Biochemist: The target is a fungal N-terminal domain-containing protein from the Colletotrichum gloeosporioides species complex.

Target sequence: MAEALGVTASLIAILELSTKTIAYILAARNAAREKADLASEIRACQILISGIIGVVDSDHWTTTLEVLSQPGGPLAALEAIFIEILEKIDSRDGWRRGLRALKWPFDEKHIKNLLVKIGGHKESLCLALSGETRLVLSKLAH

Starting minibinder: MSEEEEEEIEEKIEKVLDENLDNAQKAIKELQKERESGKDKEEALEKYNEKADKLFDELVEKIKKILS

Computed backbone of the complex, before any changes:
Amino acid sequence: MAEALGVTASLIAILELSTKTIAYILAARNAAREKADLASEIRACQILISGIIGVVDSDHWTTTLEVLSQPGGPLAALEAIFIEILEKIDSRDGWRRGLRALKWPFDEKHIKNLLVKIGGHKESLCLALSGETRLVLSKLAH
Amino acid sequence: MSEEEEEEIEEKIEKVLDENLDNAQKAIKELQKERESGKDKEEALEKYNEKADKLFDELVEKIKKILS
């Protein structure tokens, strides 16, 4: 029970971080097509994380949630990726007088690498959520 | 674009983001409340997902307007 509350708080924090990341991606000055792909992939992660929040208090699910939230797990990896994206977009130089520039810093290769990394962790979340859904359906059928 | 115009745009984006996050937090709290009450978990999640989709669409549209 206490562990489920802590994991839920972590999931909510990642949702909020990802929303900020999407906002910065959309606001960054750049016409690149890959901008939309990156935002869409992060949104797909949000949908999966929301699904996890919706089923978090299953007795079986608690162990899976601990594994997902471990250092080096997919949630920690996504958090680090979102932080990297935010820091690169909001790369202010030495100006402290309120000047701020949301600039698109990624070349095509970097965007493709980010998409691959996010996609891999998204797949990990999808597999975890699909397994829990199957368990719930099995319980109902019996 | 002047420094003042860039600052105004960034302030508008931050305001839109803060409002979006506030509404998302309210939606998550409602999901948790319905889950704790023992209501149908699939129905509660679907209701939350509809709100979250609407919030995402609103975020996209508001940022587009600010940048247009």

The structures and binding effects are model predictions, so experiments might show something different.

What does the binder substitution E6Q do in the first trial?

Structural biologist: The binder's Glu6, in helix 1, only grazes target Leu99 and Arg100. Glutamine is predicted to destabilize the complex, so the starting design remains the baseline. Gln6 rests against target Leu99 and hydrogen-bonds to the Arg100 backbone, added contacts that leave the setback unexplained.

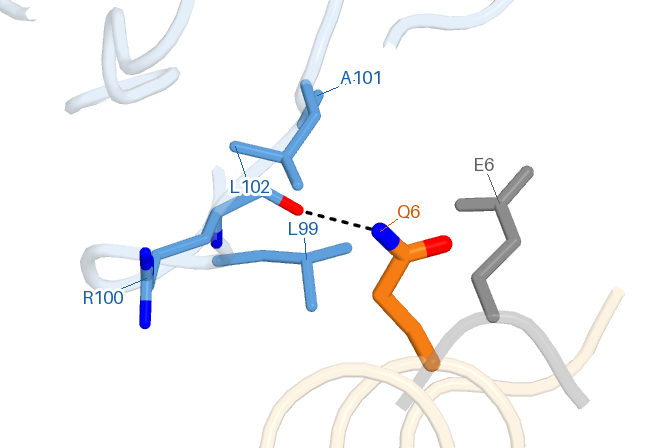
E6Q is shown with the old side chain in gray, the new one in orange, and target Leu99, Arg100, Ala101 and Leu102 in blue. In every panel, a dashed line is a polar contact in that particular model; some don't hold up in repeat predictions, and the text doesn't count them.

Biochemist: What about L17F, farther along that helix?

Structural biologist: Leu17 lies against target Thr19 and Lys20. The prediction is a strong destabilization, and leucine stays. Phe17 meets target Ala23, Tyr24 and Ala27 in a shifted pose, and hydrogen bonds from binder Glu14 and Gln25 to target Tyr24 and Glu16 disappear. The ring may be too bulky for the space leucine occupies.

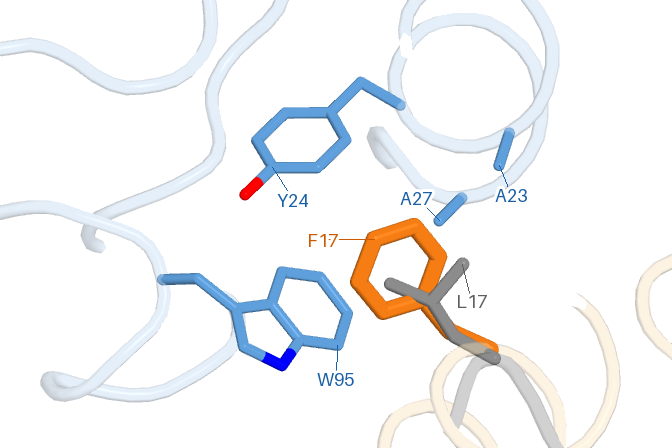
L17F is shown with target Ala23, Tyr24, Ala27 and Trp95, with the old binder laid onto the new pose.

Biochemist: How does Y48A fare in helix 2?

Structural biologist: Tyr48 touches target Ser50 and hydrogen-bonds to it. Alanine is predicted to destabilize the complex severely and is dropped. The variant has no reliable placement, so its contacts are unknown. A methyl group presumably cannot replace either the ring's surface or its hydroxyl.

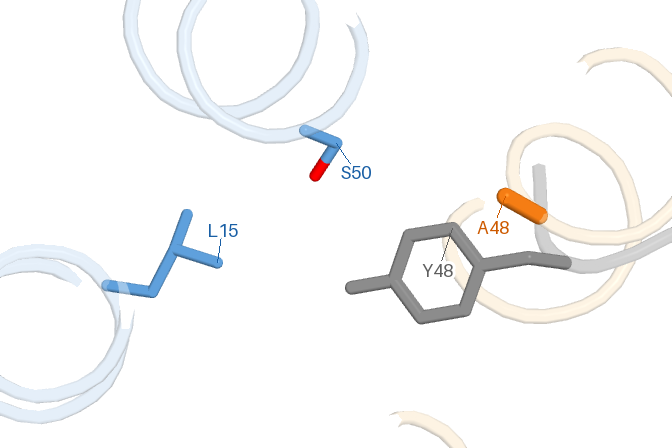
Y48A is laid onto the earlier design's pose, beside target Leu15 and Ser50.

Biochemist: And Y48L?

Structural biologist: This replaces the same tyrosine at target Ser50. Again a large destabilization is predicted, with no trustworthy pose, and Tyr48 is retained. A medium-sized hydrophobic group seems insufficient, though these trials cannot separate the value of the ring from that of the hydroxyl.

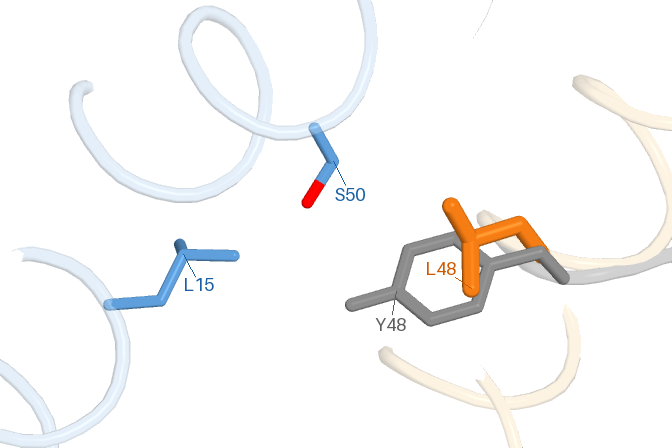
Y48L is laid onto the earlier design's pose, beside target Leu15 and Ser50.

Biochemist: What happens with I13V?

Structural biologist: Ile13, in helix 1, sits on target Ala27. Valine is predicted to destabilize the complex, leaving the baseline unchanged. It still reaches that alanine, but binder Leu17 slides toward target Ala23 and Tyr24, and binder Glu14 loses its hydrogen bond to that tyrosine. One missing carbon may alter how the helix settles.

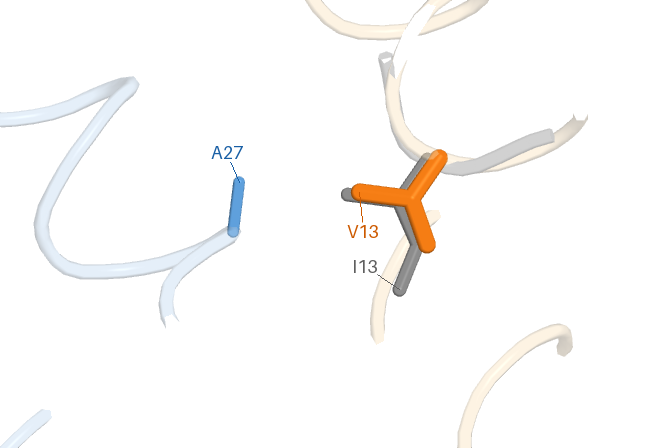
I13V appears beside target Ala27, with the old binder superimposed on the new pose.

Biochemist: What does E3I do near the amino terminus?

Structural biologist: Glu3 leans on target Leu99. Predicted stability is essentially unchanged, and the substitution is not adopted. Ile3 finds no lasting partner, which suggests that the original contact contributes little.

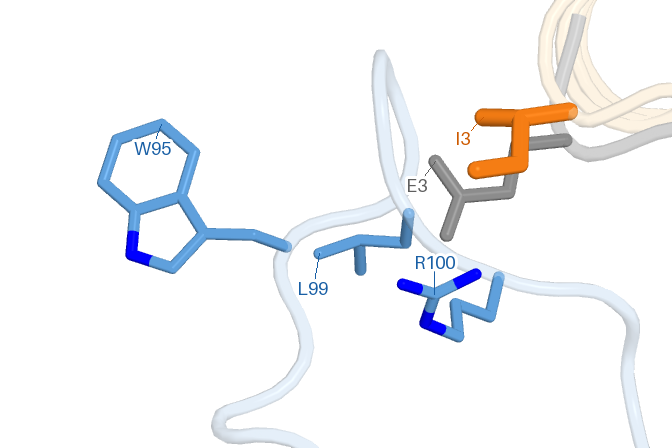
E3I is shown with target Trp95, Leu99 and Arg100.

Biochemist: How about L59Q?

Structural biologist: Leu59, in helix 2, contacts target Ala23. Glutamine is predicted to destabilize the complex greatly, so leucine remains. Gln59 touches target Ala23 and Leu26, while the binder moves and its Leu17 leaves target Thr19 and Lys20. An amide between nonpolar side chains probably gives up water without gaining hydrogen bonds in return.

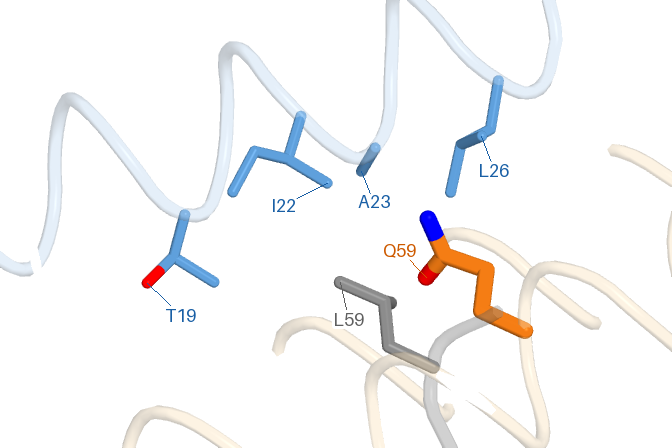
L59Q is shown with target Thr19, Ile22, Ala23 and Leu26.

Biochemist: What comes of E14N?

Structural biologist: Glu14, in helix 1, hydrogen-bonds to target Tyr24 and forms a salt bridge with target Arg100. This trial is predicted to destabilize the complex, and glutamate is kept. Asn14 merely brushes the tyrosine. It likely suffers from having neither the reach nor the negative charge that served those two partners.

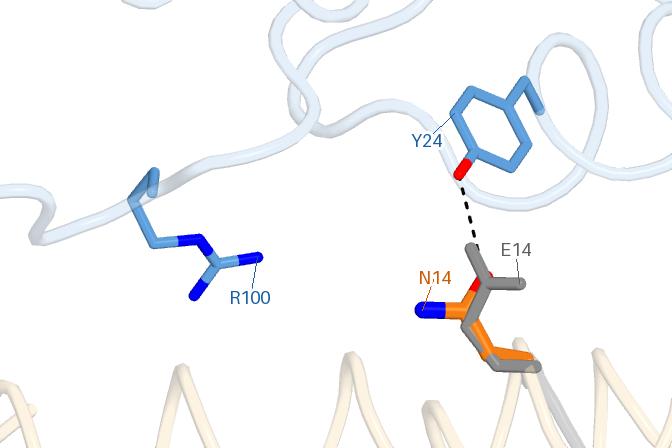
E14N is shown with target Tyr24 and Arg100.

Biochemist: And N20A?

Structural biologist: The binder's Asn20, also in helix 1, makes only glancing contact with target Thr19. A large destabilization is predicted, so the baseline holds. Ala20 has no persistent target contact, binder Leu17 changes partners, and binder Glu14 loses its bond to target Tyr24. Asparagine's own contact hardly explains such an effect; it may help position the helix indirectly.

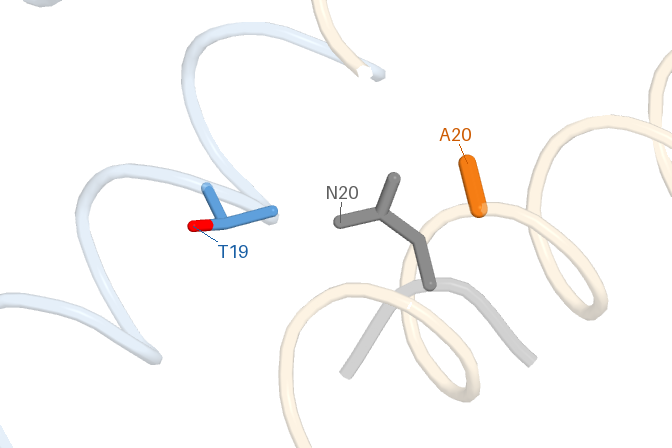
N20A is shown beside target Thr19.

Biochemist: Returning to position 3, what does E3W do?

Structural biologist: It replaces the glutamate lying against target Leu99. The modelled complex is about as stable as before, and Glu3 stays. Trp3 contacts target Arg96 and Leu99 to no evident advantage. Together with E3I, this suggests a tolerant position at the interface's edge.

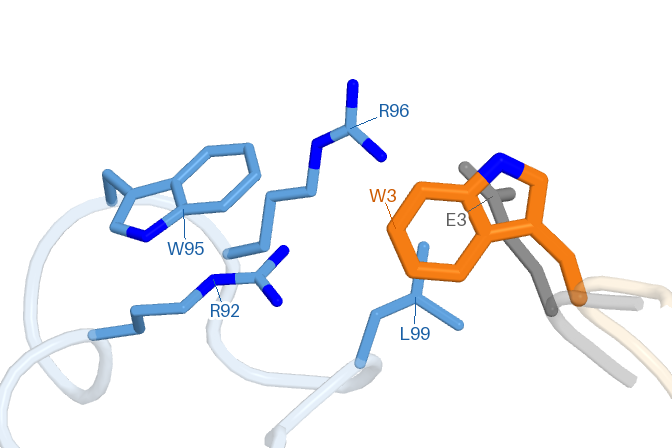
E3W is shown with target Arg92, Trp95, Arg96 and Leu99.

Biochemist: What is the result for L17Y?

Structural biologist: Leu17 again starts against target Thr19 and Lys20. Tyrosine is predicted to destabilize the complex sharply and is set aside. Tyr17 touches target Lys20 and Ala23, while the bond between binder Glu14 and target Tyr24 is lost. As with phenylalanine, a rigid ring appears hard to accommodate.

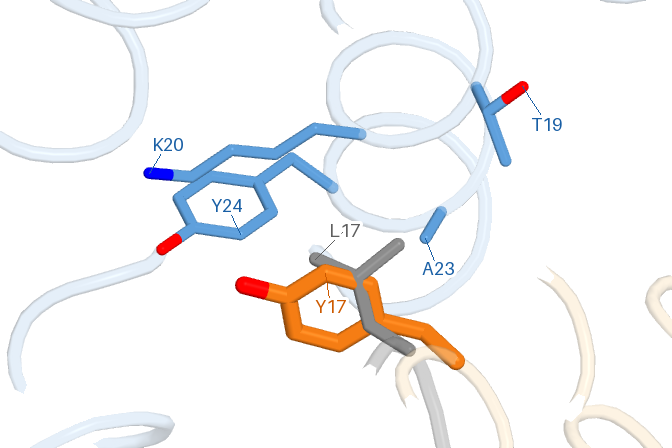
L17Y is shown with target Thr19, Lys20, Ala23 and Tyr24.

Biochemist: And L17A?

Structural biologist: This trims the side chain that meets target Thr19 and Lys20. Predicted stability hardly changes, and the baseline keeps leucine. The pose shifts, leaving Ala17 just skimming target Ala23, Ala27 and Leu99. Binder Glu14 loses its bond to target Tyr24 here too, so neither that loss nor movement alone explains the aromatic results. Avoiding a poor fit may matter more here than filling space.

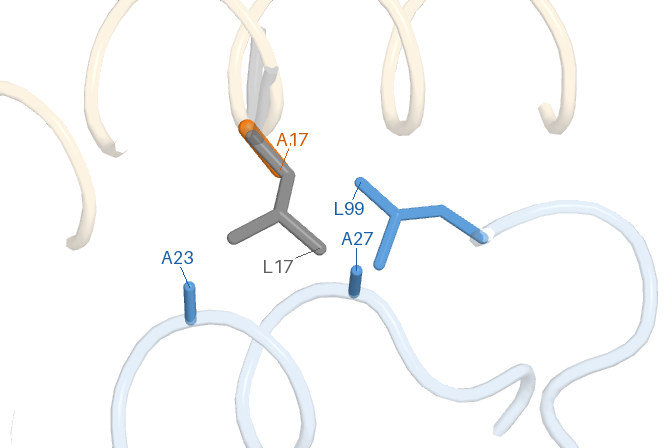
L17A appears with target Ala23, Ala27 and Leu99, with the old binder laid onto the new pose.

Biochemist: What happens with E10A?

Structural biologist: Glu10, in helix 1, lies against target Arg100 and hydrogen-bonds to the backbone of target Ala101. Alanine is predicted to stabilize the complex, and E10A enters the baseline. Ala10 nestles against target Arg100 and Leu102. Elsewhere, binder Glu6 gains a salt bridge with target Arg29, and binder Arg35 a hydrogen bond to the backbone of target Gly54. A small, helix-favoring residue may suit this target loop better than a carboxylate that is costly to remove from water.

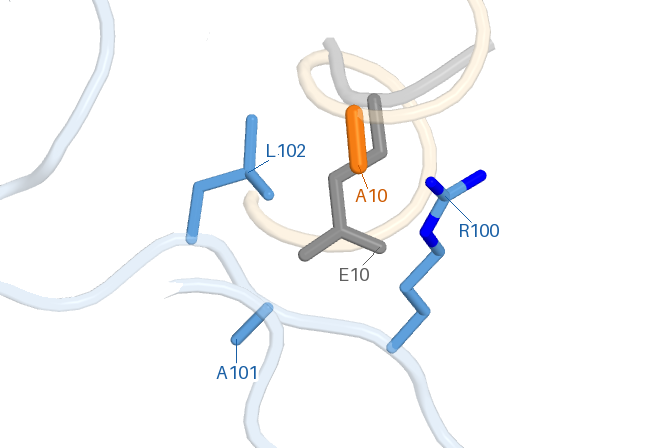
E10A is shown with target Arg100, Ala101 and Leu102.

Biochemist: How does L17F behave on this baseline?

Structural biologist: Leu17 still rests on target Thr19 and Lys20. Phenylalanine is once more predicted to destabilize the complex heavily and is discarded. It contacts target Ala23 and Tyr24 in a displaced pose, and binder Ala10 parts from target Leu102. E10A apparently does nothing to make room for the ring.

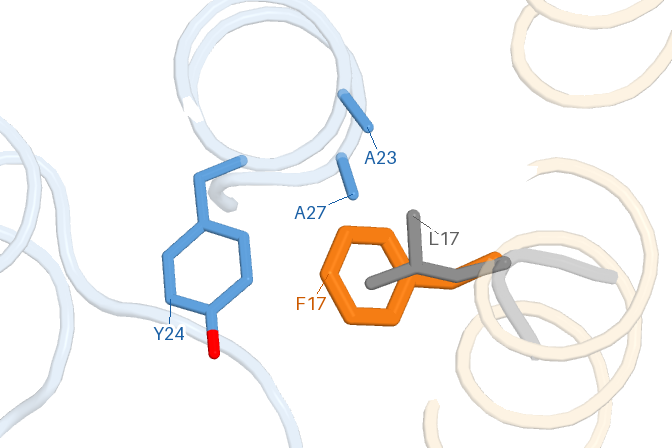
L17F appears with target Ala23, Tyr24 and Ala27, with the old binder superimposed on the new pose.

Biochemist: What about L17N?

Structural biologist: This swaps the leucine at target Thr19 and Lys20 for a polar residue of similar size. The complex is predicted to be strongly destabilized, so Leu17 remains. Asn17 touches target Ala23, the binder shifts, and its Glu6 loses the salt bridge with target Arg29. Since alanine is tolerated on the earlier baseline, partly burying an amide is a likelier cause than losing leucine's bulk.

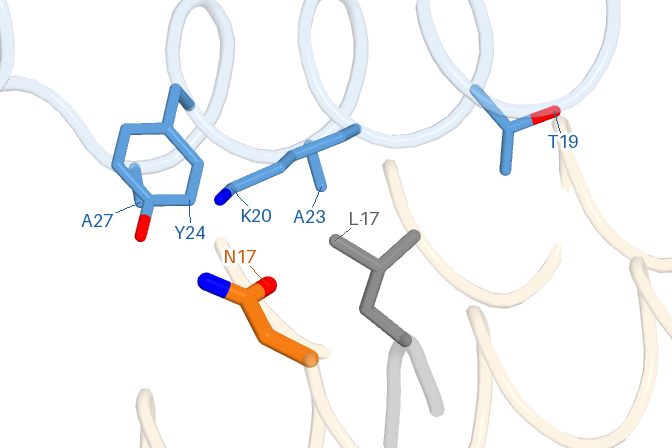
L17N is shown with target Thr19, Lys20, Ala23, Tyr24 and Ala27.

Biochemist: What does R35L do?

Structural biologist: Arg35, near the end of helix 1, contacts target Gly54 and Asp57, hydrogen-bonding to the glycine backbone and forming a salt bridge with the aspartate. Leucine is predicted to stabilize the complex and joins the baseline. Leu35 settles on target Ile53 as the pose shifts. Binder Glu7 gains a salt bridge with target Arg97, and binder Ile9 and Glu11 reach target Arg29 and Leu99, while binder Ala10 leaves target Arg100 and Leu102. The benefit may come from the new hydrophobic pairing, the wider repositioning, or both.

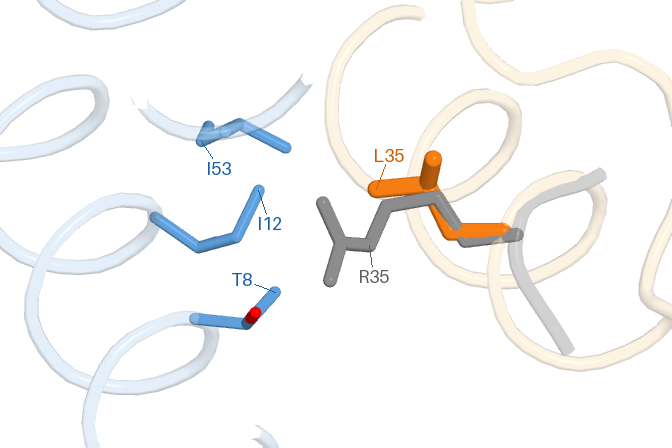
R35L appears with target Thr8, Ile12 and Ile53, with the old binder laid onto the new pose.

Biochemist: Which design is best overall?

Structural biologist: The one carrying E10A and R35L, predicted to form a far more stable complex than the starting design, with a confidently modelled interface.

Its sequence is: MSEEEEEEIAEKIEKVLDENLDNAQKAIKELQKELESGKDKEEALEKYNEKADKLFDELVEKIKKILS

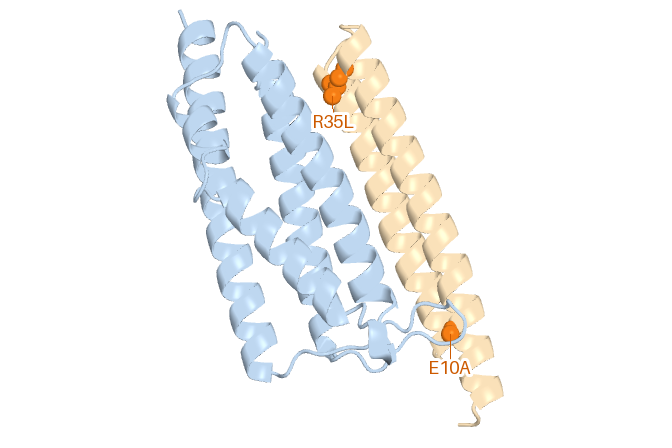
The whole final complex shows the target in pale blue and the binder in pale orange, with side chains that differ from the start as orange spheres.

Biochemist: What does this target want from a binder?

Structural biologist: The predictions favor a largely nonpolar face against the target's helices. In the final model, binder Leu17, Leu21, Phe56 and Leu59 cover the patch around target Ile22, Ala23 and Leu26, while binder Leu35 and Leu45 meet target Ile53. Acidic residues flank this face: binder Glu7 pairs with target Arg97, Glu14 and Asp18 with target Arg100, and Asp53 with target Arg43. Several of these positions are never varied, so their importance is inferred from structure alone.

Among the binder positions tested, the predictions favor alanine at 10, isoleucine at 13, glutamate at 14, asparagine at 20, leucine at 35 and 59, and tyrosine at 48, which ends up against target Leu15. Position 17 appears to suit a nonpolar, nonaromatic residue, and position 3 seems permissive. They argue against rings at 17, amides at 6, 17 or 59, and the smaller replacements tried at 13, 14, 20 and 48.